The starting design is a nanobody that sits against an ANTAR domain-containing protein from Streptomyces, mainly through its CDR2 and CDR3 loops.

Target sequence: MTSEASERRAVQEPYEAELSKTRLEDENLQLKQAVLSHATVDQAIGVIVALGGLAPGRSWDVLREVSQRTNIKLRHVAELIIDWAQTGDLPRDIREELESRLRQAKCRVGGGNGAP

Starting nanobody: QVQLVETGGGLVQPGGSLRLSCTASGFTFSRSFMNWVRQAPGKGLEWLSGIGGRGRSIYYADSVKGRFTISRDNAKNTLYLQMNSLQPDDTAVYFCAKAPPGIDADGRLIFVFDYWGQGTQVTVSS

Co-folded model of the target and the binder:
């Protein structure tokens, strides 16, 4: 019976416990960040629902397609839309793509909303 | 309560200049899209210019582009319109307007006016 196996077991158990704790702490941080990112995306969907008059599923499709077509991260597009809803500021490339996706999503028998 | 008060109107000769001011209260000015509109005698309202709360997005109607300049001072809650090269057909009542963002039936991003000042008269005449 080798002492190498006994020595390796003794060293490995504390090391594996510390790696598991660090991994769990990293996973907890990742889950918290995912929850915050999801909440931001949901807020932007809510902006599109409220202002665009679209069902949540269609509003999600608009947001997702803007992100896909601009190659900008979904959370960042969501942040820009939330900021626009408050301030009216929006980068031109995002504004043009958002309008294109909204027009496509609303392509049916439409009605008038408020206008300047 | 939202208040918008326009000042700086008056009588000016053709080719002259004038600066309008609009003092805002009762809302977070720095987070609001602000606009100038005018109404000439016997005519409807004409949108002239708009500026985003951060000042990043600035828009002009073709009729005033190059002659008018919109600006804002968020520390003073004040919106400005610098008007140059004024002509008689610029004679109107000028209004400051607050307009939160909206989306129209065609999917365009628009601004929906919710509050207006009482206006200031600008008269361009020799």

All structures and outcomes here are a model's predictions, plausible but unverified by experiment. Numbering is sequential along each chain, with no antibody scheme.

CDR2 hydrogen-bonds to the target's Thr87, Asp89 and Leu90, around a loop between two helices, while Phe33 of CDR1 rests on target Gly88. CDR3 lays Pro101, Ile103 and Leu109 around target Trp84. Each mutant is made from the incumbent, the best design so far.

## Arg56Lys

Binder Arg56 lies against target Asp89 and hydrogen-bonds to it through the backbone. Is the Arg56Lys mutant predicted to bind more strongly than the starting design?

No, about equally, so arginine stays. Lysine loses the packing but keeps the backbone bond, which needs no particular side chain.

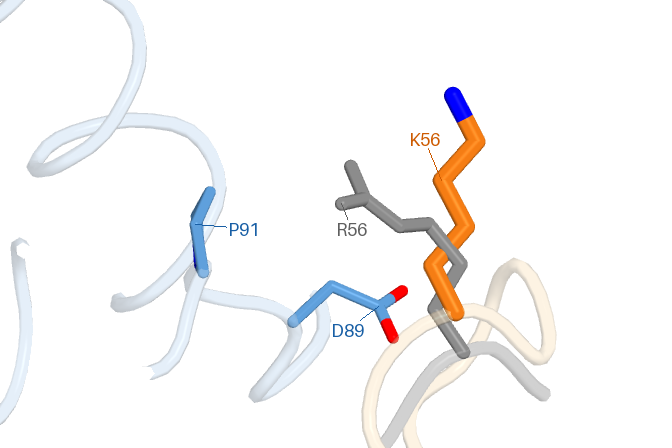
Arg56Lys near target Asp89 and Pro91, with the old side chain gray, the new one orange and target residues blue. Each close-up shows one of several predicted models, with close polar atoms joined by dashes; the text counts only contacts that most of the models share.

## Gly52Gln, Gly53Asn, Ser57Arg, Pro101Ser

Binder Gly52 grazes target Thr87 and Asp89, and Gly53 hydrogen-bonds to both. Ser57 bonds to target Asp89 and Leu90, and Pro101 rests on Trp84 and Ala85. Do these four mutations improve complementarity?

No, predicted binding worsens greatly, and they are dropped. The model cannot place the mutant reliably. Larger side chains may crowd CDR2, but no single mutation can be blamed.

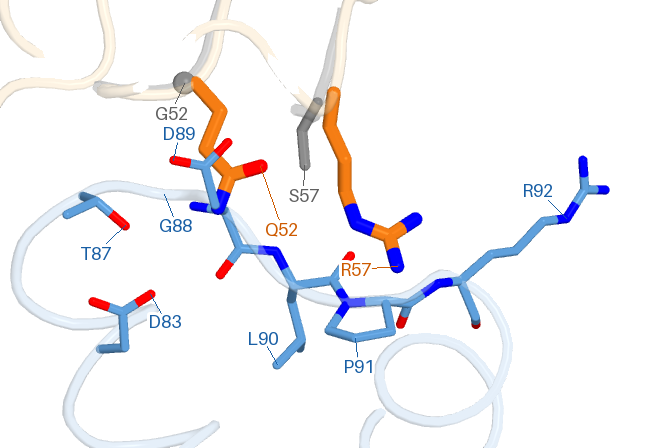
Ser57Arg and Gly52Gln overlaid on the earlier pose, near target Thr87, Asp89 and Leu90.

## Arg31Gly, Gly52Ser, Arg54Ser, Ser57Asn

Binder Arg31 and Gly52 skim the target around Thr87. Arg54 forms a salt bridge with target Asp83, and Ser57 bonds to Asp89 and Leu90. Is predicted binding lower or higher after these mutations?

Much lower, and the incumbent stands. No dependable pose emerges. Losing the salt bridge could contribute, though the other changes cloud the picture.

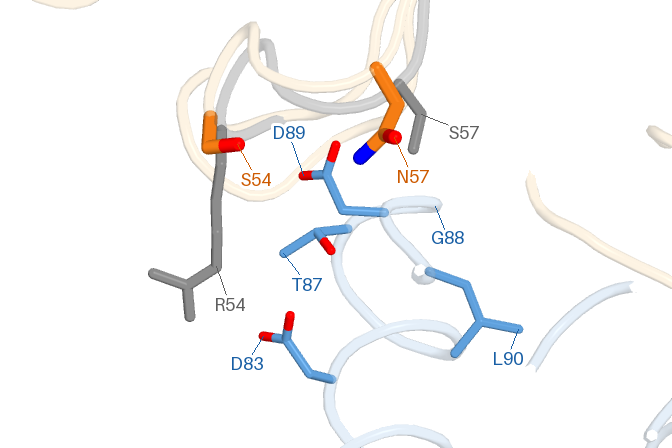
Ser57Asn and Arg54Ser overlaid on the earlier pose, near target Asp83, Asp89 and Leu90.

## Ser32Asn, Gly52Glu, Asp104Glu, Gly107Ser

These binder positions make only glancing contact: Ser32 and Gly52 near target Thr87, Asp104 and Gly107 near target Lys106. What's the verdict on changing all four?

Unfavourable, with far weaker predicted binding, so none is kept. The pose is uncertain. Glu52 might be repelled by target Asp89, but its effect is not isolated.

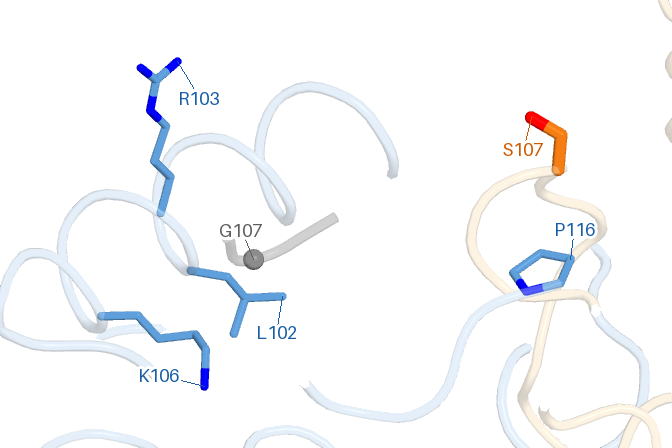
Gly107Ser overlaid on the earlier pose, near target Leu102, Arg103 and Lys106.

## Gly107Tyr

Binder Gly107 brushes Glu99, Leu102, Arg103 and Lys106 along a target helix. Where does Gly107Tyr land relative to the incumbent?

Far below it in predicted binding, and glycine stays. The model finds no convincing placement. The loop may need glycine's small size or backbone freedom here, which would also fit the preceding mutant with serine.

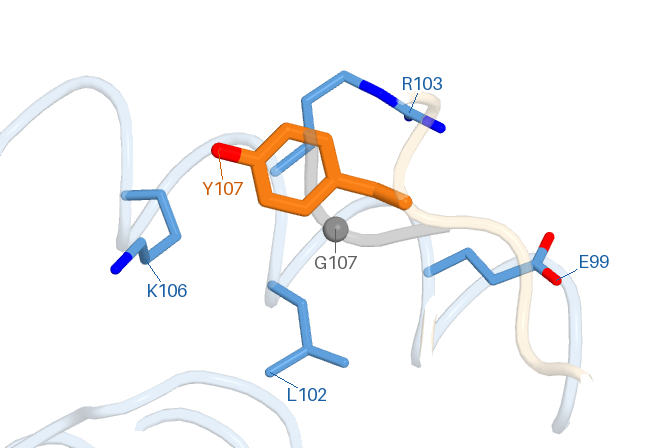
Gly107Tyr beside target Glu99, Leu102, Arg103 and Lys106.

## Arg108Lys

Binder Arg108 only just reaches target Glu99. Is the Arg108Lys mutant a stronger binder than the incumbent?

No, it is predicted to be equivalent, and is not adopted. Lysine keeps both the positive charge and the faint contact, so the target probably meets much the same surface.

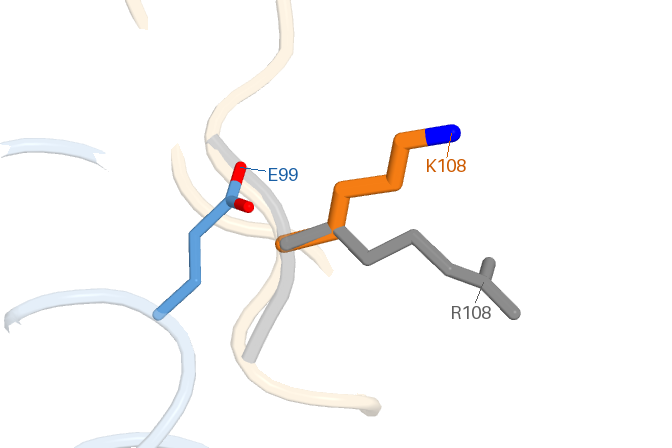
Arg108Lys beside target Glu99.

## Arg31Tyr

Arg31, in CDR1, lightly touches target Gln86 and Thr87. Does Arg31Tyr improve the fit to the target?

Yes, predicted binding improves, and this mutant becomes the incumbent. Tyrosine swaps a flexible, charged side chain for a neutral ring, yet touches the same residues just as lightly. The contacts do not explain the gain.

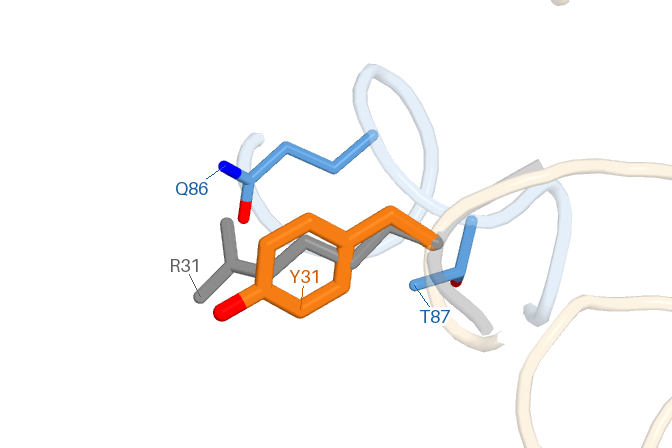
Arg31Tyr beside target Gln86 and Thr87.

## Tyr31Pro

The binder's new Tyr31 sits at the fringe, by target Gln86 and Thr87. Is binding expected to be lower or higher after Tyr31Pro?

Lower, so tyrosine remains. The light contacts persist. Proline restricts the backbone and lacks an amide hydrogen, so the cost may lie in the shape of CDR1.

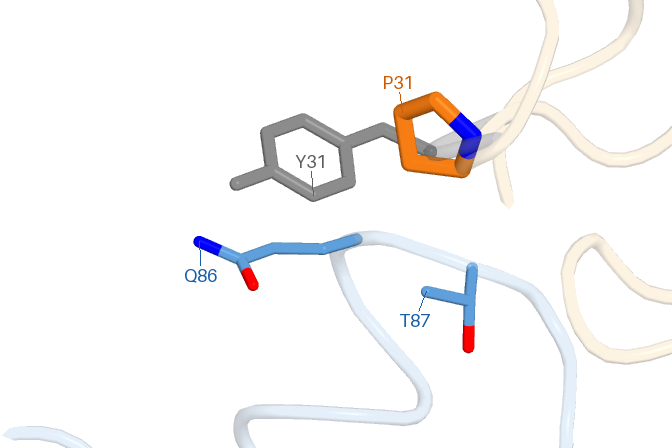
Tyr31Pro beside target Gln86 and Thr87.

## Arg56Lys, Gly102Ser, Asp106Ser, Phe111Tyr

In the incumbent, Arg56 forms a salt bridge with target Asp83 and a backbone bond to Asp89. Gly102 grazes target Trp84, Asp106 grazes target Arg103 and Lys106, and Phe111 rests on target Gly88. What's the verdict on this combination?

Favourable: predicted binding improves, and all four mutations carry forward.

Tyr111 still covers Gly88 and adds hydrogen bonds to target Trp84, Arg95 and the Gly88 backbone. Binder Tyr59 and the Leu109 backbone also gain bonds to Arg95. Lys56 lacks the salt bridge but takes over packing against Asp89 from binder Arg54, and both serines stay peripheral. The added hydroxyl plausibly helps by reaching polar groups that phenylalanine cannot satisfy, though no mutant tests it alone.

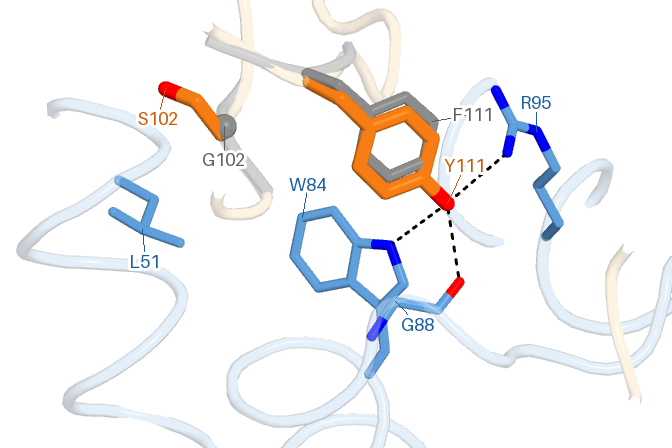
Phe111Tyr and Gly102Ser among target Leu51, Trp84, Gly88 and Arg95.

## Ser57Asn

Binder Ser57 bonds through its backbone to target Asp89, and through its hydroxyl to the backbone of Leu90. Where does Ser57Asn land relative to the incumbent?

Far below it in the prediction, so serine stays. Both bonds survive, and binder Lys56 stops packing against Asp89, which hardly explains so large a drop. The site may suit only a small residue, consistent with the earlier combinations carrying arginine or asparagine here.

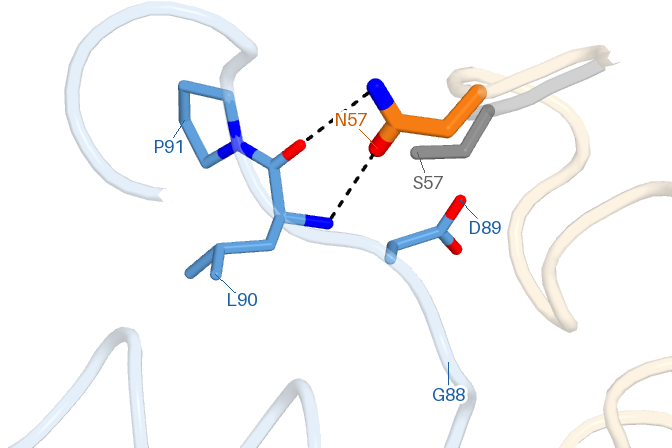
Ser57Asn beside target Gly88, Asp89, Leu90 and Pro91.

## Ile103Tyr

Binder Ile103 nestles among the target's Leu51, Gly52, Trp84 and Leu102. Is the Ile103Tyr mutant a stronger binder than the incumbent?

No, it is predicted to be far weaker, and is set aside. No reliable pose remains. This hydrophobic patch probably accommodates a compact, branched side chain better than a long ring with a polar tip.

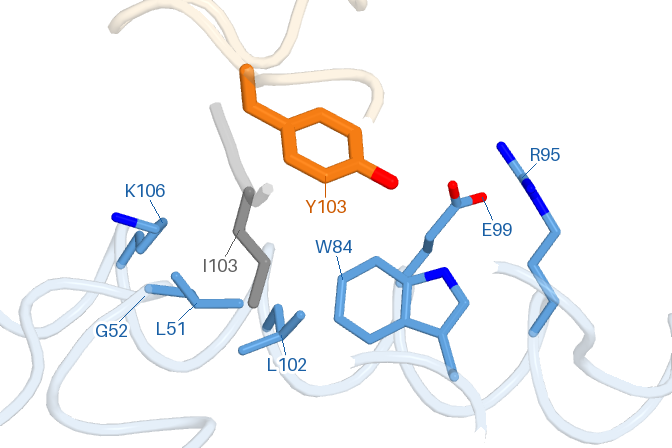
Ile103Tyr overlaid on the earlier pose, near target Leu51, Gly52, Trp84 and Leu102.

## Arg54His

Binder Arg54 pairs with the charge of target Asp83, leans on Thr87 and makes a backbone bond to Asp89. Does Arg54His improve complementarity?

No, modelled binding is essentially unchanged, and arginine is retained. Histidine hydrogen-bonds to Asp83, keeps the other contacts and adds packing against Asp89. A full salt bridge therefore seems dispensable.

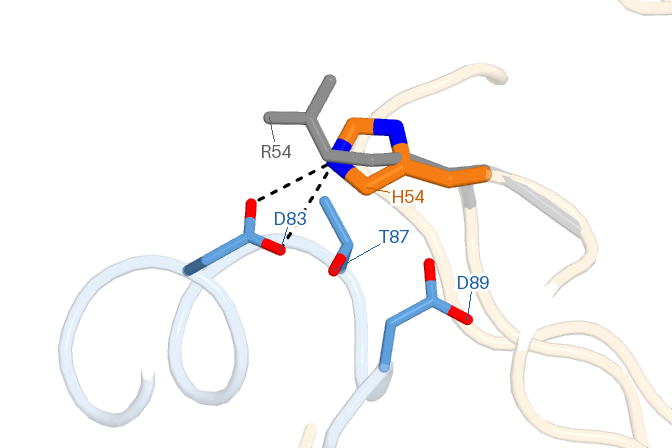
Arg54His beside target Asp83, Thr87 and Asp89.

## Arg54Tyr

The incumbent's Arg54 still engages target Asp83, Thr87 and Asp89. Is predicted binding lower or higher after Arg54Tyr?

Lower, so arginine stays again. Tyrosine holds on to Thr87 and Asp89 but loses Asp83. Taken with histidine, this suggests that the position needs some polar link to that carboxylate.

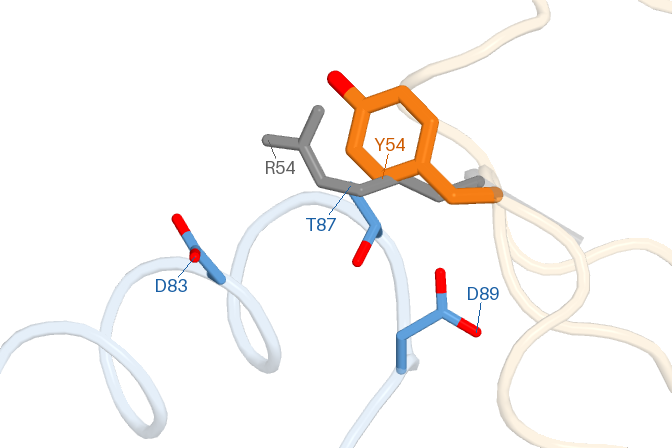
Arg54Tyr beside target Asp83, Thr87 and Asp89.

## Ser32Asn, Phe33Ser, Gly55Asn, Pro101Ile

Binder Ser32 skims target Gln86 and Thr87, and Gly55 skims Asp89. Phe33 sits against target Gly88, and Pro101 against Trp84 and Ala85. What's the verdict on these mutations?

Unfavourable: computed binding is far weaker, and the incumbent holds. The mutant cannot be placed with confidence. Removing an aromatic ring and a rigid proline may loosen two packing sites, but the four effects cannot be separated.

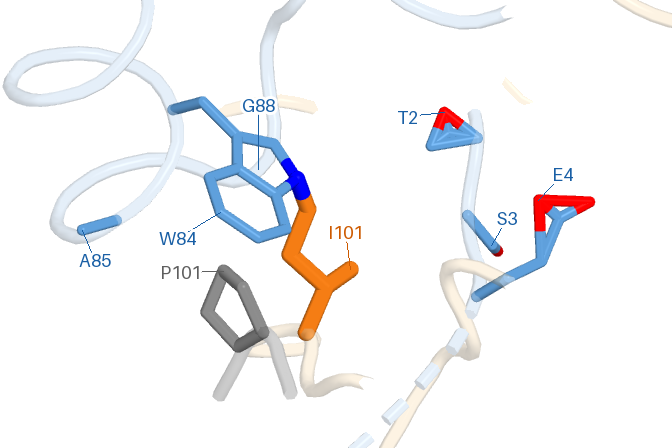
Pro101Ile near target Trp84, Ala85 and Gly88.

## Arg108Tyr

Binder Arg108 has only its faint contact with target Glu99. Where does Arg108Tyr land relative to the incumbent?

On par in predicted binding, so it is not taken up. Tyrosine lies against target Glu99 and Arg103 and hydrogen-bonds to the latter. Since lysine is also neutral in effect, this side chain probably matters little, even when it adds contacts.

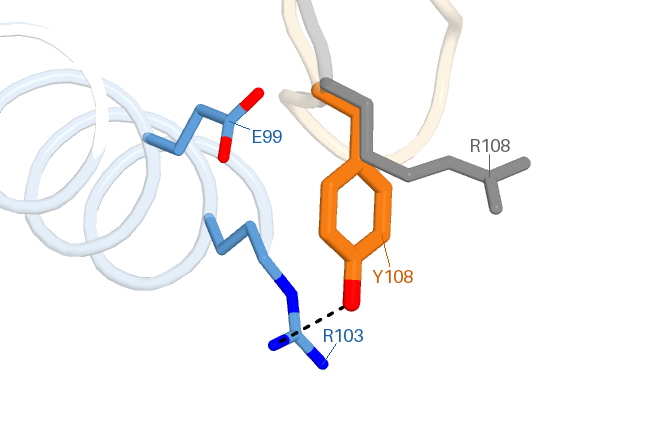
Arg108Tyr beside target Glu99 and Arg103.

## Phe113Pro

Phe113, in CDR3, has no persistent contact with the target. Is the Phe113Pro mutant a stronger binder than the incumbent?

Yes, it is predicted to be stronger, and it takes over. Proline makes no lasting contact either, so the effect is presumably indirect, perhaps steadying CDR3 in its binding shape.

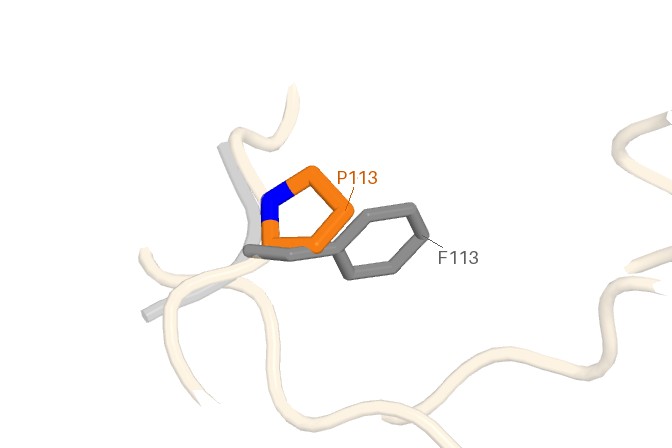
Phe113Pro, with no target residue close enough to be drawn.

## What the target wants

The best design carries Arg31Tyr, Arg56Lys, Gly102Ser, Asp106Ser, Phe111Tyr and Phe113Pro. It is predicted to bind far better than the start, with a confidently modelled interface.

Final nanobody: QVQLVETGGGLVQPGGSLRLSCTASGFTFSYSFMNWVRQAPGKGLEWLSGIGGRGKSIYYADSVKGRFTISRDNAKNTLYLQMNSLQPDDTAVYFCAKAPPSIDASGRLIYVPDYWGQGTQVTVSS

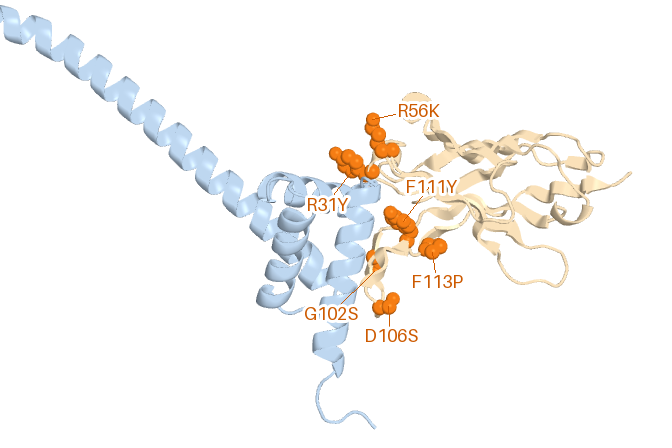
The final complex, with the target pale blue, the binder pale orange and side chains that differ from the start as orange spheres.

Around the target's Asp89, the predictions favor a closely fitted CDR2, with backbone hydrogen bonds from Gly53, Arg54, Lys56 and Ser57. They favor a small serine at binder position 57, and arginine or histidine at 54 to reach target Asp83.

Around target Trp84, they favor nonpolar packing by binder Pro101, Ile103 and Leu109. Between these regions, the binder's Phe33 and Tyr111 rings cover target Gly88. Tyr111 also bonds to Trp84 and the Gly88 backbone, while binder Tyr59 engages target Arg95. Outside this core, the binder's Tyr31 and Pro113 are preferred for reasons the contacts do not reveal.

The predictions argue against tyrosine at binder positions 54, 103 and 107, asparagine at 57 and proline at 31. Binder Gly52 is also worth preserving, though it is only ever changed alongside other residues.